# Design review: a minibinder against a DUF5753 domain-containing protein

This site on the DUF5753 domain-containing protein posed a problem of mixed chemistry. Its helices and strands presented nonpolar side chains among arginines and acidic residues, so a binder had to cover greasy surface without leaving charged groups cut off from water and unpaired.

Target sequence: MALARESKERAWWQGYDIDATYRTLIGLESAATAISDYQPFSLPGLLQTPDYARAVLRGMGEKRTEPEIEEQVSLRMARQQILDRDDPPYLSFIIDEAATRRLIGGREVMVRQLGTVLAVAERPNVSVQVIDYEAGAHPALPGNFGIVEIEDSAASGIVFVEGHQGDFYLEGAADLKRYRRIFDQLRSIALSPNKSLEFVAAVRDQIRTPEVH

Starting binder, 74 residues: GALEYAARLRRAMREIKDPEAFRRELERIFRELKREIREVDDKIEKPFYPSLLEAVMFMFRRRYGLEEMLKAFS

Predicted complex (target, then binder):
Amino acid sequence: MALARESKERAWWQGYDIDATYRTLIGLESAATAISDYQPFSLPGLLQTPDYARAVLRGMGEKRTEPEIEEQVSLRMARQQILDRDDPPYLSFIIDEAATRRLIGGREVMVRQLGTVLAVAERPNVSVQVIDYEAGAHPALPGNFGIVEIEDSAASGIVFVEGHQGDFYLEGAADLKRYRRIFDQLRSIALSPNKSLEFVAAVRDQIRTPEVH
Amino acid sequence: GALEYAARLRRAMREIKDPEAFRRELERIFRELKREIREVDDKIEKPFYPSLLEAVMFMFRRRYGLEEMLKAFS
């Protein structure tokens, strides 16, 4: 009874799309003062080119039509408008080495994708760091997460997690504090911003000009 | 466009301290976004408006509770 009533109430005021959690993330990102994003397997959505995003969505094994994939690509590109607003949030990305090397979309798509990462990282409000394989174990081995920081007058933020059983967010103060601490630890473990960009550029060069024997 | 509403939401969150004034501003933003969704034809802008609407409802629920949100937006 309670679960059925709660589900019905959420559905009728949330509109007609089953991806309400993702839309909430995107809306909150547009209102954020800062965003921290850790990605172990693919590149952060805010940094993705359309071709890379398309390849991700096709590869995830979901039963989507091509028009639905294109709709999701368009939404992911629309998210990126926050990069160009007059008052942009501070964006901190921490990316596992694996995400820089997996040829999502093939070599040409990946070369352009890594080029976009390098270009966006030149912005004064953007930090990109890489956790290389030599770093070993770290606190975020369980998986991806993001933190969306909301304006100071309400001193709050949201943790966002993508998973196989769906996406969810955490609003609790204890969860927010814990994930902020984890992200701070990752910043210390990762390569410096400058070394990280050198790393990404080197990986892009390796993909662009495969070793000849 | 959608960036104007996002900026307006950010300003409201940063600058409006009075709970009732903030509530009223969220209600105004919600009404305007609902109207704009029906009129937007831009392929990039159109998908973004529902996301802003969800953010407004989320902030409203977080501050005033589910019952109050349903009353305001039913």

All structures and binding effects described here were computed, not measured.

## Helix 3 and the target's strands

The first variant combined M57F and R62Y, and was predicted to bind more weakly than the starting design. Binder Met57 had made no steady contact, while Arg62 had grazed target Ser156, Gly157, Ile158 and Glu171. The variant could not be placed reliably, so what the new rings did was unclear.

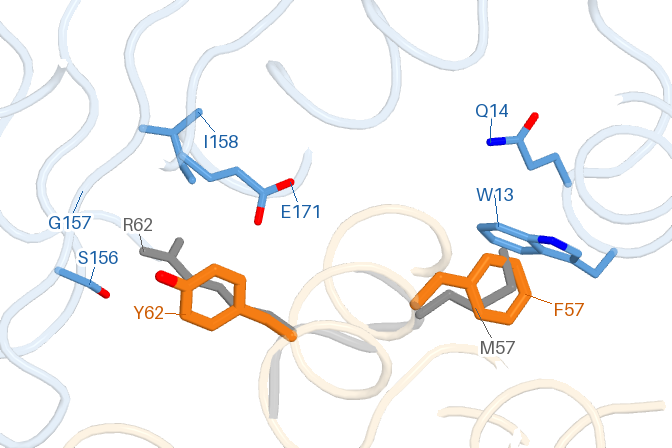
R62Y and M57F, overlaid on the earlier pose near target Ile158 and Glu171, with old side chains gray, new ones orange and target residues blue. Each close-up shows one of several predicted models, with close polar atoms joined by dashes; the description keeps to bonds found in a majority of the models.

With L52E and R61K, the complex was expected to form far less readily than with the starting design. Binder Leu52 had brushed target Gly27 and Ser30, and binder Arg61 had formed a salt bridge with target Glu171. No dependable pose emerged, but a partly buried carboxylate or lysine's shorter reach could have been responsible.

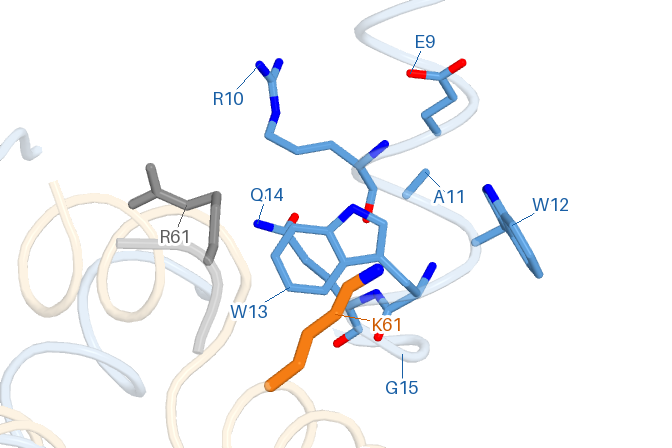
R61K, overlaid on the earlier pose, with target Trp12, Trp13 and Gln14.

The variant carrying L3P, L9E and F58M was flagged for a large drop in predicted affinity. Binder Leu3 had rested on target Gln81, binder Leu9 on target Ala31, and binder Phe58 across target Thr24, Leu28, Ile158, Tyr169 and Glu171. The new arrangement was uncertain. A helix-breaking proline, a charge against nonpolar surface and the missing ring were all plausible costs.

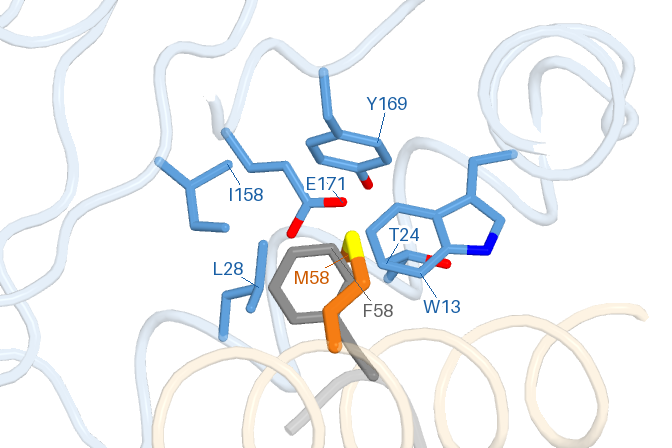
F58M among target Thr24, Leu28, Ile158 and Tyr169.

## Around the target's central helix

Following A6N and L70W, the binder was modelled to hold the target more weakly than the starting design did. Binder Ala6, in helix 1, had packed against target Ser30, whereas binder Leu70, in helix 4, had no lasting contact. Without a reliable pose, crowding at the interface could not be told from a disturbed fold.

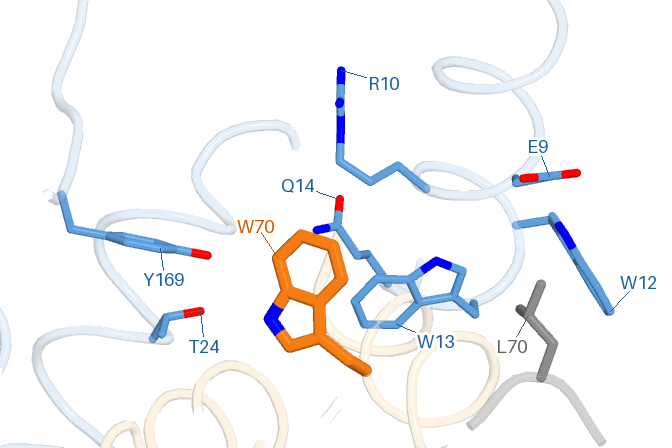
L70W, overlaid on the earlier pose, with target Trp12, Trp13 and Tyr169.

For F58Y with R63L, predicted binding went down sharply. Binder Arg63 had lacked a steady partner, so suspicion fell on binder Phe58, where an added hydroxyl might have fitted poorly against target Leu28 and Ile158. The substitutions were not separated, however, and the binding geometry was unresolved.

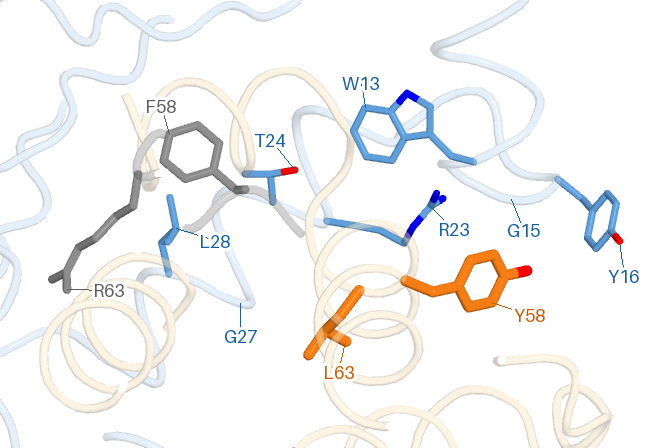
F58Y and R63L, overlaid on the earlier pose, with target Trp13, Thr24 and Leu28.

Evaluated together, F48K and L66V gave weaker predicted binding than the starting design. Binder Phe48 had lain against target Ile26 and Ser30, while binder Leu66 had no consistent contact. Lysine probably made a poor cover for isoleucine, though no trustworthy pose was available to show it.

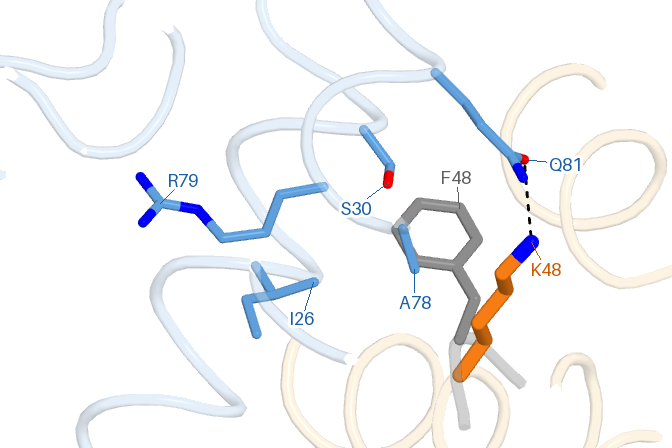
F48K near target Ile26, Ser30 and Arg79.

When the binder took R14H, K17S and S51D, its complex was predicted to form much less readily. Binder Arg14 had paired with target Asp87 and leaned on Glu151, and binder Lys17 had skimmed target Ser153. Binder Ser51 had nestled against target Arg23 and Ile26, hydrogen-bonding to the Arg23 backbone. Placement was uncertain, but aspartate cannot donate a hydrogen bond as serine does, and histidine is a poor salt-bridge partner. The starting design remained the best so far.

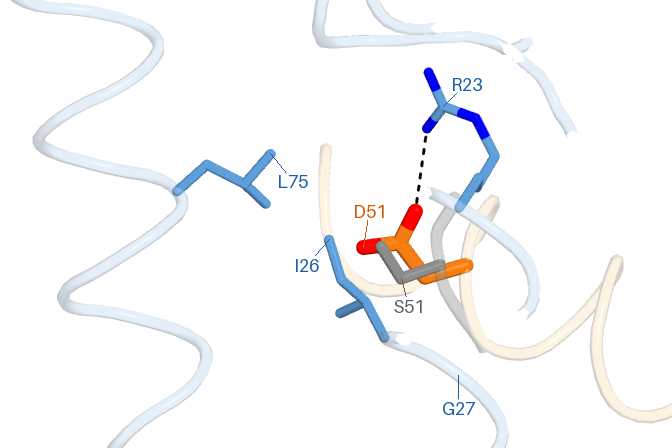
S51D beside target Arg23, Ile26 and Gly27.

## The surface around target Arg23

The pair P50E and E54Y registered a rise in predicted affinity. Binder Glu54 had packed against target Arg23 and Thr24 and formed a salt bridge with that arginine, which binder Pro50 had hardly reached. Now binder Glu50 supplied the bridge, while Tyr54 covered target Ala20, Arg23 and Thr24. This division of labour probably buried more surface while keeping the charge paired. Binder Pro47 also gained contact with target Leu75, and binder Leu9 left target Ala31. Both substitutions were carried forward.

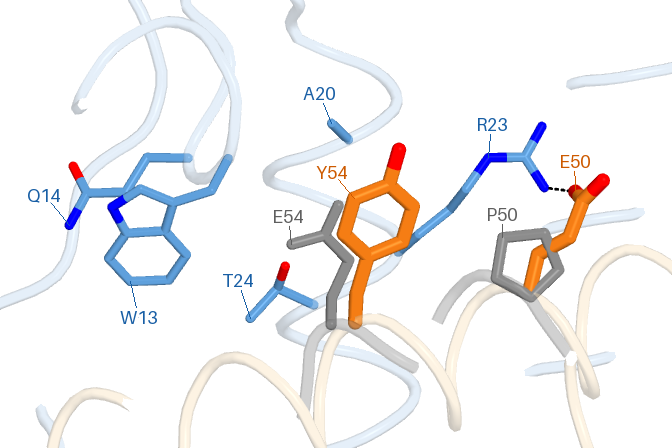
E54Y and P50E with target Ala20, Arg23 and Thr24.

Following P47F and F73L, the binder was predicted to bind far more strongly than the best design so far. Binder Pro47 had packed only against target Leu75, but Phe47 reached target Tyr22, Arg23 and Ile26 as well. Binder Ile44 and Phe48 also settled onto target Leu75, although packing against target Ser30 and Glu151 was reduced. Binder position 73 had no steady contact before or after, making the new ring the likelier cause. Both substitutions were kept.

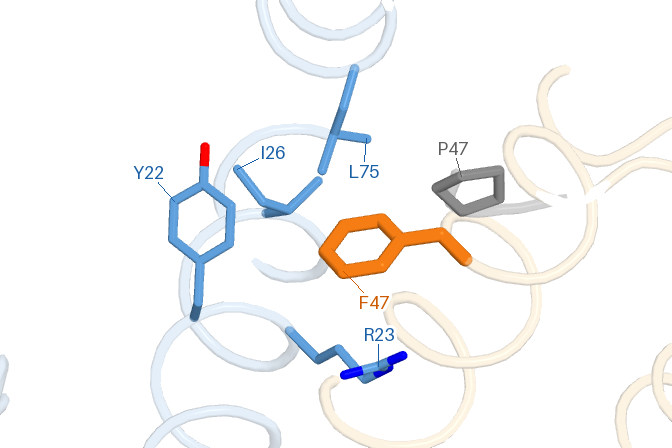
P47F among target Tyr22, Arg23, Ile26 and Leu75.

## Helix 1 and target Ser30

With R10W, E50Q and L52T, computed binding fell far below that of the best design so far. Binder Arg10 had hydrogen-bonded to the backbone of target Ser30, despite the like charge of target Arg85 nearby. Tryptophan lay against target Ala31 and Asp87 without that bond. Binder Gln50 replaced the salt bridge to target Arg23 with a hydrogen bond, and binder Thr52 only grazed target Gly27. The lost polar interactions may have outweighed the packing gained along helix 1.

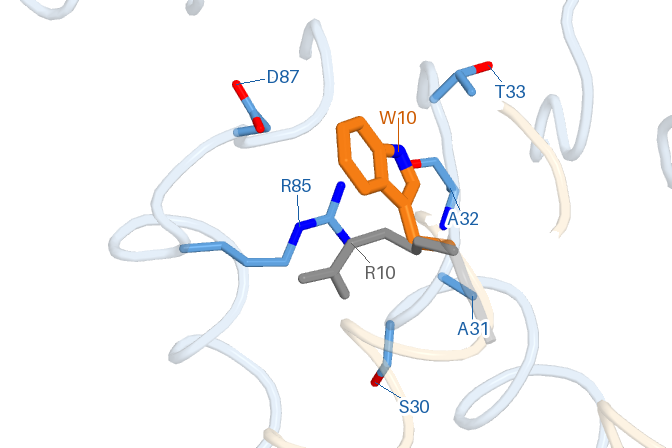
R10W near target Ser30, Ala31, Arg85 and Asp87.

## Target Glu171 and the neighbouring tryptophans

A variant with M57D and R61S was computed to bind far more weakly than the best design so far. In that design, binder Met57 rested on target Trp12 and binder Arg61 paired with target Glu171. Both interactions disappeared: the aspartate merely brushed target Leu3, and the serine found no steady partner.

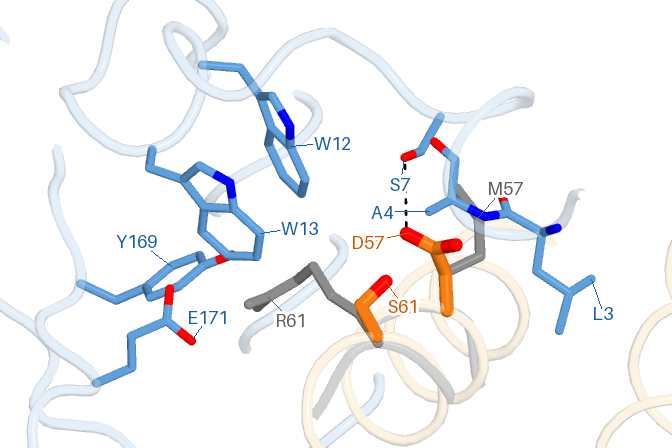
M57D and R61S with target Leu3, Trp12 and Glu171.

Given M57L and R61E instead, the complex was expected to form less readily than with the best design so far. The bridge to target Glu171 was again lost, but binder Leu57 found packing on target Trp13 in place of Trp12. That nonpolar contact might explain why the penalty was milder than in the preceding variant, even with an acid at binder position 61.

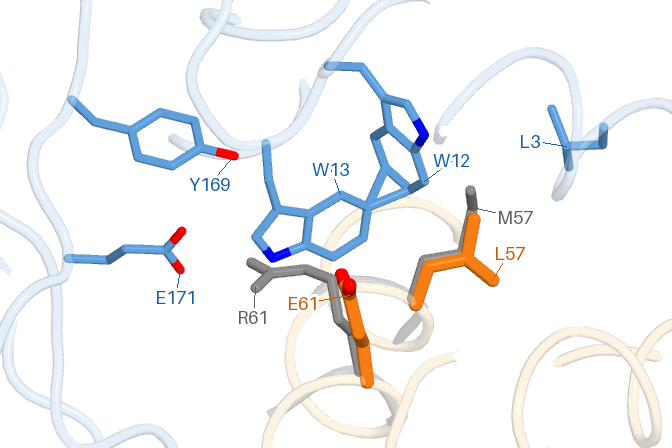
M57L and R61E with target Trp12, Trp13 and Glu171.

## The aromatic face of helix 3

The combination of F58I and E67D showed a steep fall in predicted affinity. Binder Phe58 had spanned target Leu28, Ala155, Ile158, Tyr169 and Glu171, whereas isoleucine met only target Trp13 and Thr24. The shorter, branched side chain apparently could not reach the strands. Binder Asp67 gained a salt bridge with target Lys8, while binder Arg63 lost one with target Asp152.

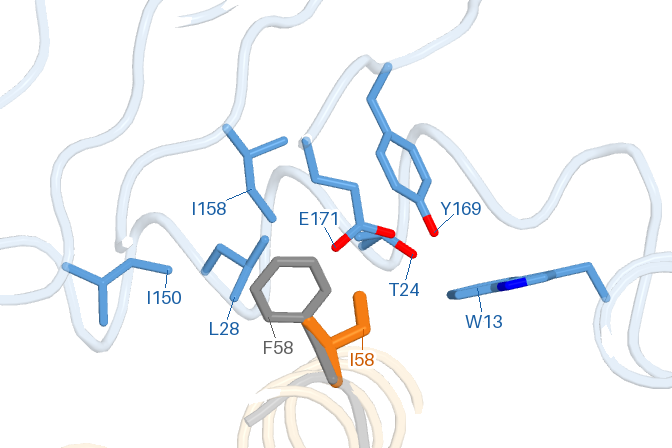
F58I with target Trp13, Thr24, Ile158 and Tyr169.

After F47P, Y54E and L66D, modelled binding was much weaker. Binder Pro47 scarcely reached target Leu75. Binder Glu54 regained its bridge to target Arg23, but the tyrosine's packing and the bridge from binder Glu50 were gone. Binder Asp66 also gave up the contact leucine had made with target Trp12. Lost nonpolar coverage at all three positions was a likely explanation.

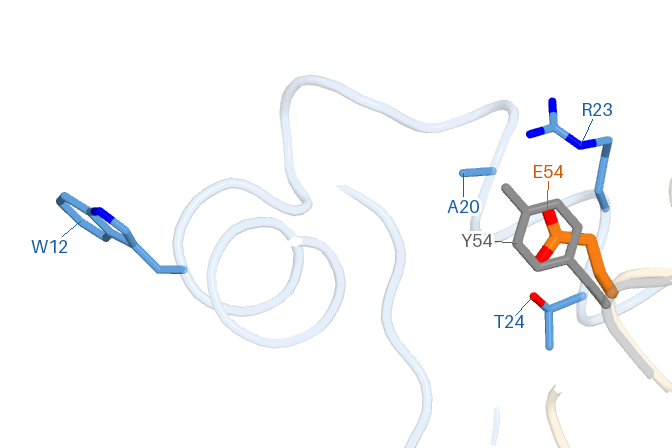
Y54E beside target Ala20, Arg23 and Thr24.

For R10V with F58L, predicted binding dropped a long way. Binder Val10 still touched target Ala31 but lacked the hydrogen bond to target Ser30. Binder Leu58 retained only target Leu28 from the ring's broad footprint, suggesting that hydrophobicity without reach was insufficient there. Either substitution could have dominated.

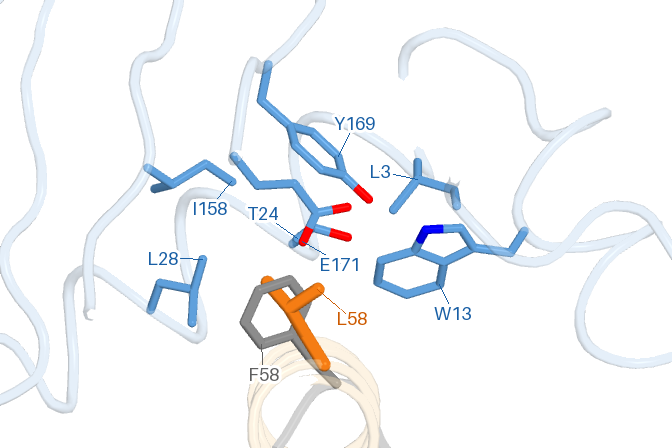
F58L with target Leu28, Ile158 and Tyr169.

## Helix 1 and the target's loops

Evaluated as a set, L3E, M13L and L53A gave stronger predicted binding than the best design so far. Binder position 3 went from grazing target Gln81 to grazing target Arg85, where a negative charge might have helped. Binder Met13 had contacted target Ala31, Ile150 and Glu151, while leucine there met target Ile150 and Asp152. Binder position 53 still had no steady contact, and binder Leu9 returned to target Ala31. These small shifts did not clearly explain the gain. All three substitutions were kept.

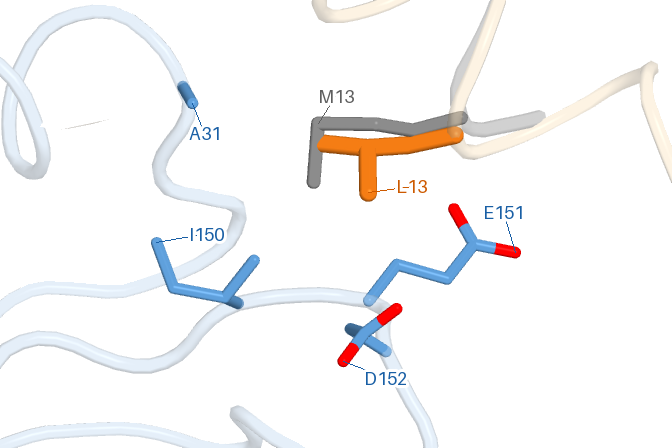
M13L with target Ala31, Ile150, Glu151 and Asp152.

## The whole interface

That variant was the best overall, and was predicted to bind far more strongly than the starting design. It carried L3E, M13L, P47F, P50E, L53A, E54Y and F73L.

Final sequence: GAEEYAARLRRALREIKDPEAFRRELERIFRELKREIREVDDKIEKFFYESLAYAVMFMFRRRYGLEEMLKALS

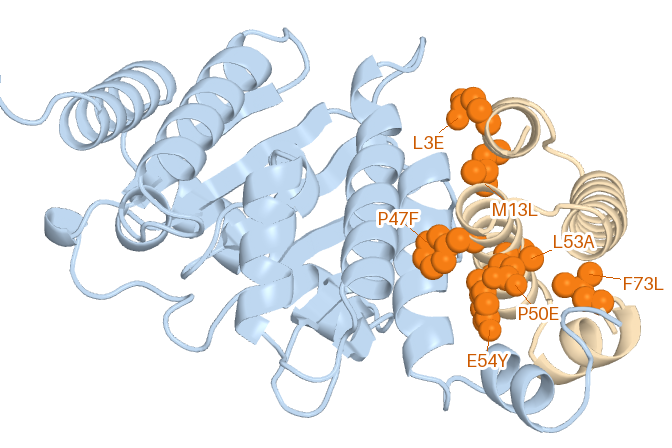
The final complex, with the target pale blue, the binder pale orange and side chains that differ from the start as orange spheres.

The predictions favored a row of aromatic side chains along binder helix 3. Binder Phe47 and Phe48 covered target Ile26 and Leu75, binder Tyr54 lay over target Ala20, Arg23 and Thr24, and binder Phe58 reached from target Leu28 to Ile158 and Tyr169. Between the rings, small binder residues Ser51 and Ala55 sat close against the target's helix.

Around that row, the favored design supplied matched polar partners: binder Glu50 for target Arg23, binder Arg61 and Arg62 for target Glu171, and binder Arg63 for target Asp152. On helix 1, binder Arg10 bonded to the backbone of target Ser30 and binder Arg14 paired with target Asp87, while binder Leu9 and Leu13 added nonpolar packing.

Because substitutions always came in groups, each single-position preference remained an inference. Within that limit, the predictions argued against replacing binder Phe58 with methionine, tyrosine, isoleucine or leucine, removing the rings at binder positions 47 and 54, giving up binder Arg10 or Arg61, or putting charges at binder positions 9, 48, 51, 52, 57 or 66.